# A minibinder against an IS200-like transposase domain

The target, a transposase IS200-like domain-containing protein from Lentisphaerota: MTHRCHDRKFLLKFIGDRRRYIELLRQMSRSYKVDILGYMVTSNHVHLLLWARDPAEISEGLRFLEGTAAQKYNRRKGRSGSFWSGRYKSTLIQDGFHLGRCMFYIDLNMVRNGQVDHPREWFGSSYVETSGKRKRSLIVNRDLLIRKTGHSSEEEFTSWYENTLKEKIRRKELAREPFWSESLAVGDKEWVSGIASRIHLGKKELSRAEPSSSGKSLKVREEPASYYVKGGKRSNQALSRAL

The starting binder, 94 residues long: MKKITFDEFDKKVKKELKKLKKEIKKIKEKDEDSEIALLSAIEKFKDKIEKLLKKYKPDNNDKFFFYIYLSIRIKEALLDGDDELYVLIDIDFS

Predicted structure:
């Protein structure tokens, strides 16, 4: 039975499916004390950059999102006895520079994949909200994002955001950076070490993230280095095996 | 094994999470190497959740997102709850 196997890889294949998922994100953002700082919804992947003072709100909001999304999808597609095996990762991100770097990484996803030339061209991107071009029915908490990336005004942030996107695309600073989706935490060396120590995962080797561009000069060498630590093969596998 | 409702499942899961948080706090207060004890506590917690899942029998979509939920709650318990968290969630539907 071959044609059904192909369809299972692309649960959000149609733009209508992606639009419905984005509407659920809006409902989550209004119902829970969790802020969405960015999103990227593709045919087979979702990237969510989230913040909360209480981590339980993140998990409760995601639980609402998954319950509602799965119910509506299965009903609309007429699925029964179906299964799917997705993979998920959750990575802790330090605020400031590292949060901004993460934001650009997810915003450039479809440019990196060659599907569009700019994030503005992808409906599933939060770019239209982050850039300030959309003023109504917002999902992204732009004011929080501006402050947590270290900017003091909307104008400063918007100029920086647009210029940085433009320069990354022009310089082809689009390399894959698997550490965003494969790590326990990403941030300054001291911060990442503190997270690893507090979780008591034993001594873990910290890794330094390489800049996405090389050989092109100027502003890249002024950026602080990002460090990351993996959750360890056992910690991720233990969660999956037990669950 | 009798099936339980979502509300019963949810209540029992949250009760086990509270127990896990309390046990982790006690382990960290001891003046000794706590890694083995923490892993044992987490494994015991996961065993109890597995039994609850067999009674609740969620479909695969619900189970998938429930695992995301648990991953975050276990990290919260290990970090002892005082941190503001910025989290990248990466979901692959393939």

At the site, the binder's C-terminal strand ran between target strands 45–51 and 87–93, making backbone hydrogen bonds on both sides. Binder helix 3 lay against target Y88 and the helix spanning P55 to E66, while helix 2 reached target H200 and A238–A242. Every structure described here, and every gain, loss or tie, was computed rather than measured.

## Helix 3 and the strand

Round 1 made the changes E50→D/L70→F, and the short version was likely worse binding. Neither binder position had a steady target contact beforehand, and the variant could not be placed reliably, so the contacts offered no explanation. The starting design stayed.

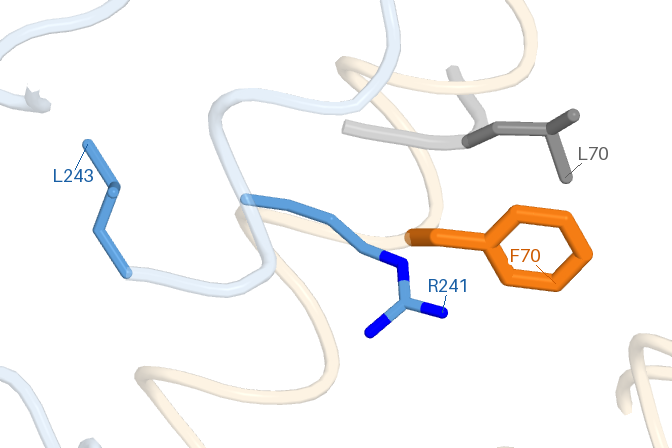
L70→F near target R241 and L243, with the old side chain gray, the new one orange and target residues blue. In every panel, a dashed line is a polar contact in that particular model; only those that persist from model to model count as bonds in the text.

Upon F9→W/L70→I in round 2, the complex was predicted to form less readily. Again, neither original residue touched the target consistently, and no dependable pose emerged. A bulkier ring in helix 1 or a β-branched residue in helix 3 might have disturbed the binder's own packing. Both changes were dropped.

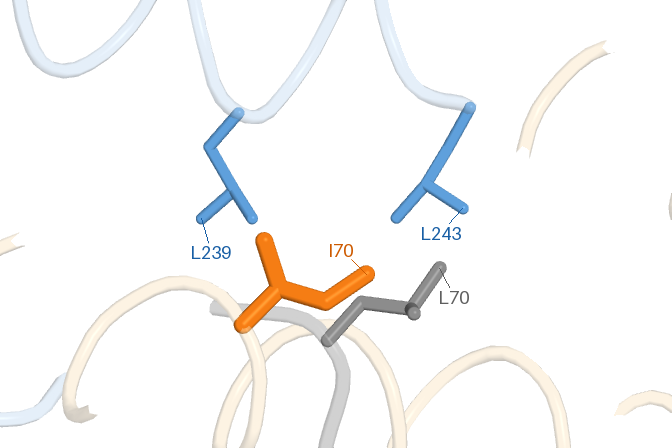
L70→I with target L239 and L243.

The computed outcome of round 3, F65→I/V87→K, was a loss of binding. Binder F65 had packed against target E66 and W84, and V87 against target I58 and S90 while pairing with the backbone of L50. The variant had no trustworthy pose and was discarded. A lysine would plausibly be costly in that enclosed strand position, although losing the aromatic ring could also have contributed.

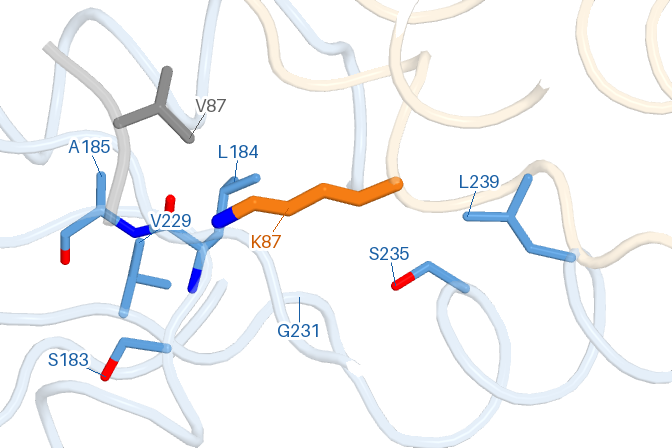
V87→K, overlaid on the earlier pose, with target residues including S183, L184 and A185.

In round 4, D59→N/I74→E rendered the binder less sticky in the model. Neither the loop aspartate nor the helix 3 isoleucine had a persistent target partner, and the variant's placement was uncertain. Putting a charge in place of a hydrophobic side chain may have unsettled the helix. The pair was not kept.

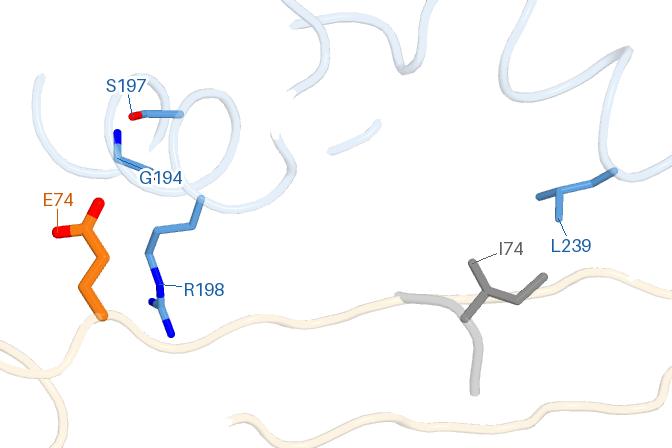
I74→E, overlaid on the earlier pose, with target G194, S197, R198 and L239.

For round 5, I89→V, the prediction was essentially unchanged binding. The valine kept the strand's backbone bond to target L48 and its packing on L62, and touched Y88 in place of S90. The position apparently tolerated one carbon fewer, but the starting design remained the best so far.

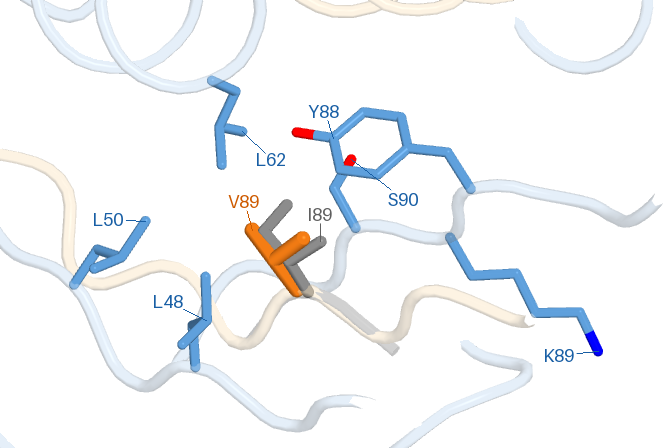
I89→V among target L48, L50, L62, Y88 and S90.

## Around target Y88 and the neighboring strands

Round 6 brought L53→A/F64→Q, and in short, binding was likely much better. Binder F64, early in helix 3, had rested on target W84, G86, R87 and Y88. The glutamine still packed on Y88 and also hydrogen-bonded to the backbone of G86 and Y88, suggesting that an amide suited this exposed main chain better than a ring did.

The pose shifted too, with binder K14 trading its salt bridge from target E60 to D54. Position 53 touched the target in neither form, but it could have helped the binder repack, so the credit could not be divided. Both changes were carried forward.

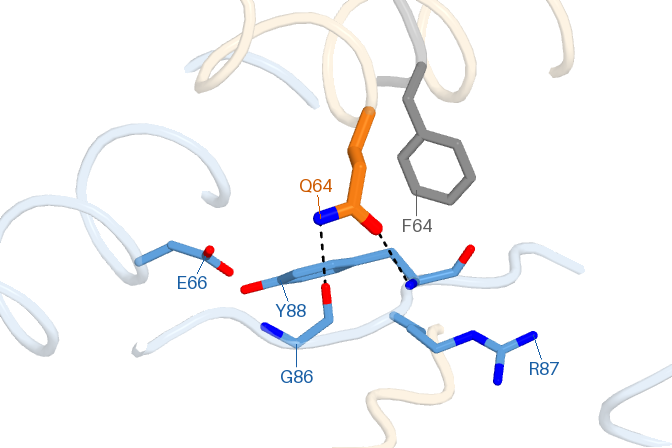
F64→Q with target E66, G86, R87 and Y88, the old binder overlaid on the new pose.

With Y67→Q/Y86→I in round 7, the modelled complex formed less readily than with the best design so far. Binder Y67 had been packing on target L239, whereas the glutamine found no steady partner. On the strand, I86 kept most of the tyrosine's contacts but no longer reached target K148. The pose moved, and the loss of either ring might have been responsible. Neither change was retained.

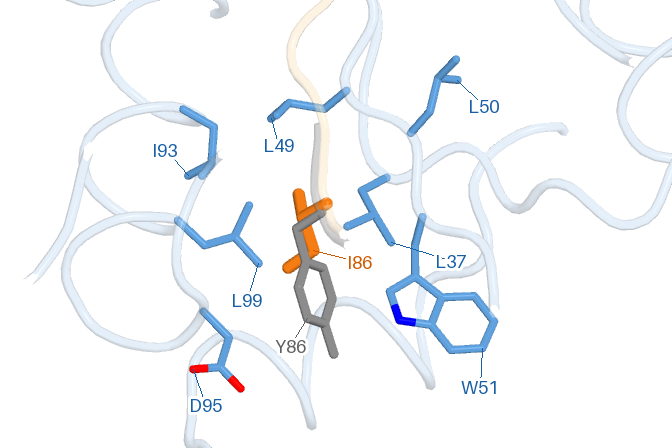
Y86→I with target L37, W51, I93, D95 and L99.

Round 8, L70→K/V87→Q, resulted in a large predicted loss of binding. Binder L70 by then packed on target L239, and V87 still lay against target I58 and S90. With both made polar, no reliable pose was found, and the variant was rejected. All three replacements of L70 and both of V87 had now fared badly, hinting that the original aliphatic residues fitted best, though each had come with a second change.

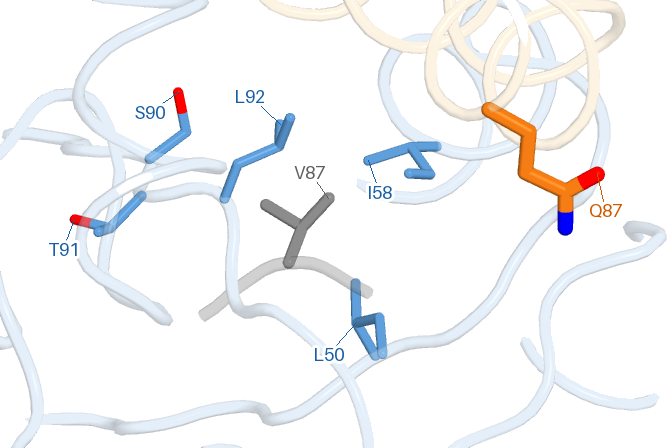
V87→Q, overlaid on the earlier pose, with target L50, I58, S90, T91 and L92.

## Near target R198 and the P55–E66 helix

Round 9's lone change, L39→Q, made the binder stickier by the calculation. The helix 2 leucine had simply leaned on target R198. Glutamine kept that contact, added packing on S197 and H200, and hydrogen-bonded to the backbone of S197. This polar patch seemed to reward a side chain that could both pack and bond, and Q39 joined the best design so far.

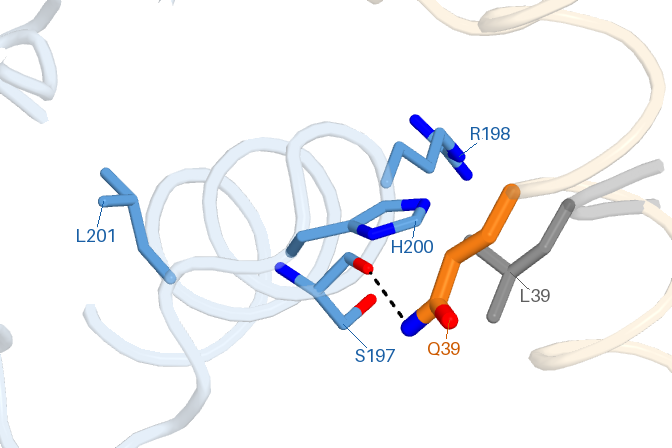
L39→Q with target S197, R198, H200 and L201.

In round 10, F65→W/D80→T was predicted to strengthen binding. Binder F65 had been lying against target L62, R63, E66 and Y88. The tryptophan packed on S59, L62 and R63 and hydrogen-bonded to the backbone of S59, which an indole NH can do and a phenyl ring cannot.

In the loop after helix 3, T80 replaced the aspartate's salt bridge to target R198 with simple packing. Binder E35 formed a new bridge to that arginine, perhaps offsetting the loss. Both changes were kept, their separate shares unknown.

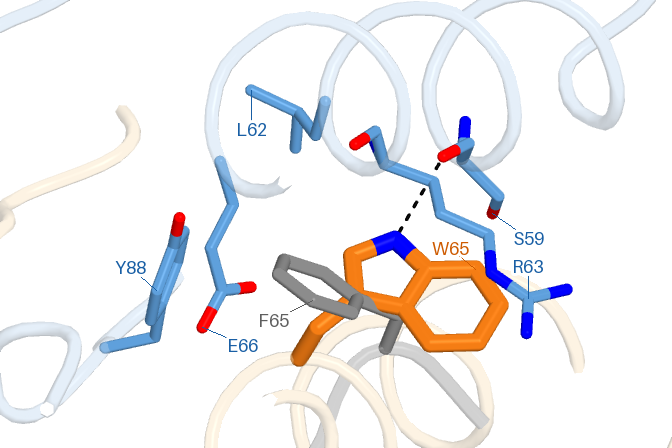
F65→W with target S59, L62, R63, E66 and Y88.

For round 11, I72→L/R73→Y, the verdict was likely better binding. Along helix 3, residue 72 moved from target P55 and I58 to I58 and S59. Binder R73 had only grazed target A56, while the tyrosine settled on P55, and aromatic rings often stack well against proline.

Helix 2 also gained contacts: binder K46 bonded to the backbone of target I199, and E50 formed a salt bridge with target R234, although K46 sat near that positive charge too. The benefit may therefore have been partly indirect. The pair went forward.

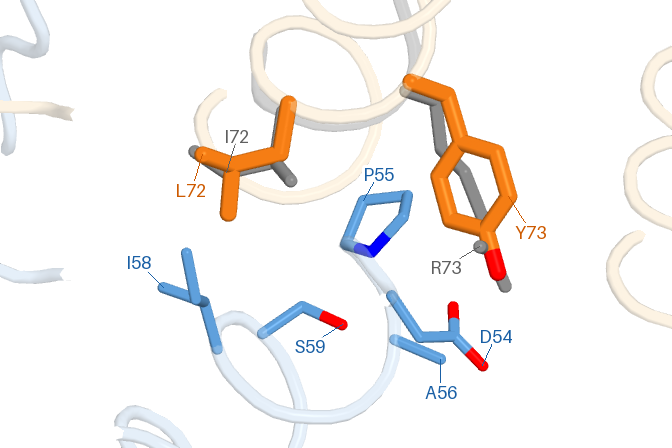
I72→L/R73→Y with target D54, P55, A56, I58 and S59.

## The strand's ends and the flanking helices

After L38→E/Y86→I in round 12, the complex was expected to form less readily. Binder position 38 in helix 2, previously without a steady contact, gained a salt bridge to target R198. However, I86 lost the tyrosine's packing on target L37 and K148, and the helix 2 bonds to target I199 and R234 disappeared. The new bridge apparently did not cover those losses, and the variant was set aside.

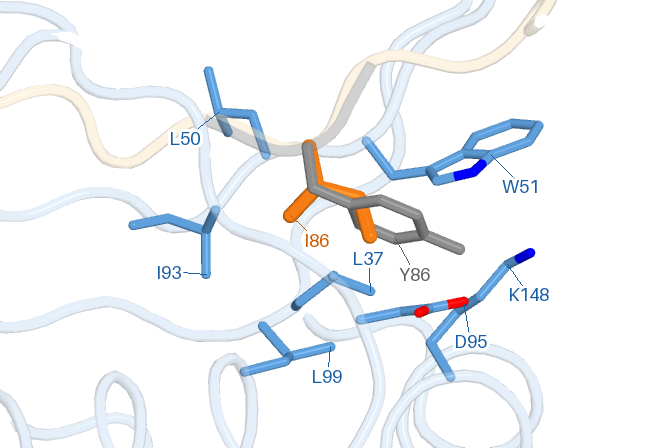
Y86→I with target L37, W51, I93, L99 and K148.

The outcome of round 13, W65→L/Y86→I, was a steep drop in predicted binding. The leucine gave up the tryptophan's hydrogen bond to target S59 and its packing on S59 and R63, touching G67 instead. Binder I86 again fell short of target K148. The pose shifted, and binder Q39 lost its bond to target S197. Y86→I had now appeared in three discarded variants, always without the K148 contact, which implicated it without isolating it.

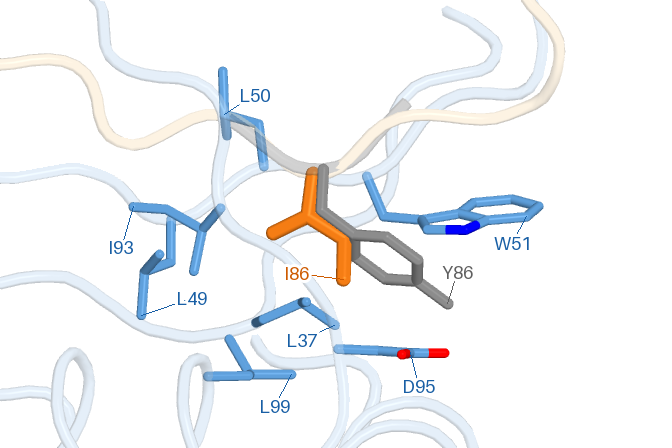
Y86→I with target L37, L49, W51, I93 and L99.

In round 14, L78→W left the modelled binder far less sticky. Near the end of helix 3, the leucine had nestled among target L184, I195, R198 and I199, with its backbone bonded to R198. Tryptophan held no steady contact at all, and the binder changed pose. Since this change came alone, the simplest reading was that the pocket had no room for an indole. L78 stayed.

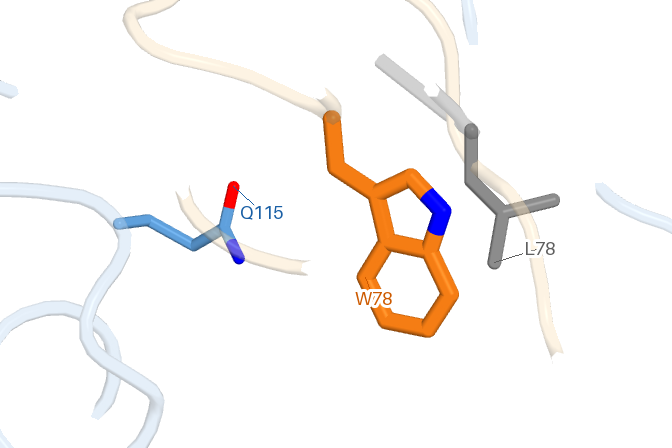
L78→W with target Q115, the old binder overlaid on the new pose.

In round 15, L85→F/S94→G weakened binding in the prediction. Just before the strand, F85 kept the leucine's backbone bond to target A52 and its packing on P55 and I58, and added L92. At the binder's C-terminus, glycine lost the serine's hydrogen bond to target N44, and the helix 2 bonds to target I199 and R234 vanished again. Either a frayed terminus or crowding by the ring could have been the cause. Neither change was kept.

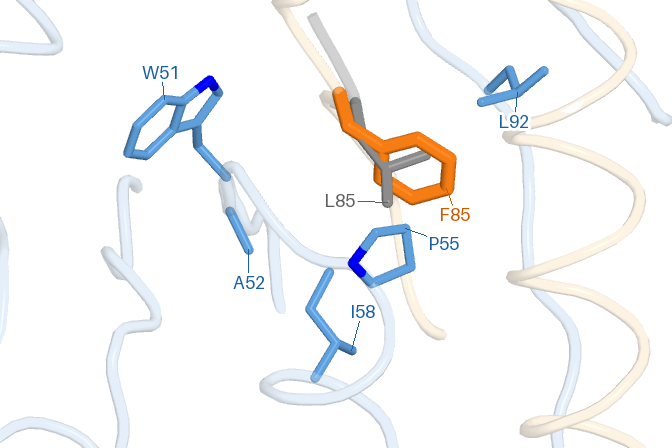
L85→F with target W51, A52, P55, I58 and L92.

## What the target wants

The best design overall came from round 11 and carried L39→Q/L53→A/F64→Q/F65→W/I72→L/R73→Y/D80→T. It was predicted to bind far better than the start, with a confidently modelled interface.

Its sequence: MKKITFDEFDKKVKKELKKLKKEIKKIKEKDEDSEIALQSAIEKFKDKIEKLAKKYKPDNNDKQWFYIYLSLYIKEALLTGDDELYVLIDIDFS

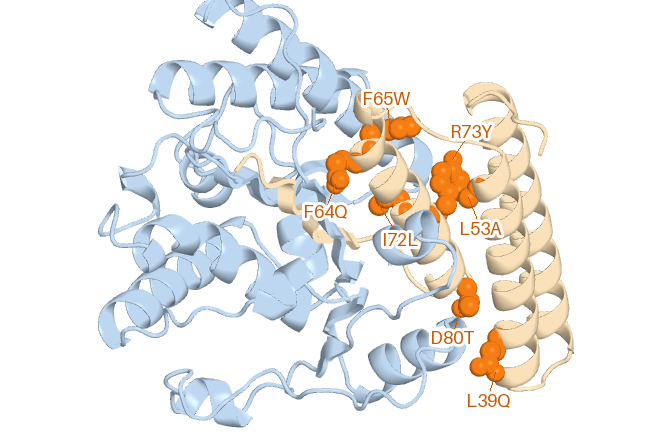
The final complex, with the target pale blue, the binder pale orange and side chains that differ from the start as orange spheres.

The predictions favor a binder whose residues 85–93 pair with the target's backbone on both sides. Along that stretch, they favor a long aromatic at 86 reaching target K148, a small hydrophobic residue at 87, and isoleucine or valine at 89 against target L62.

On helix 3, the clearest preference is for leucine over tryptophan at 78, in the pocket of target L184, I195 and I199. Paired changes also support glutamine at 64 beside target G86 and Y88, tryptophan at 65 against target S59 and R63, leucine at 72 on target I58, and tyrosine at 73 on target P55. On helix 2, glutamine at 39 suits the backbone of target S197, and the bonds from binder K46 and E50 to target I199 and R234 appear worth preserving.

The models argue against extra bulk at 78 and, less firmly, against polar residues at 70, 74 or 87, smaller side chains at 65, 67 or 86, and combining a ring at 85 with glycine at 94. Overall, they favor snug hydrophobic packing in the enclosed positions and, around them, side chains that both pack and hydrogen-bond to the target's exposed backbone.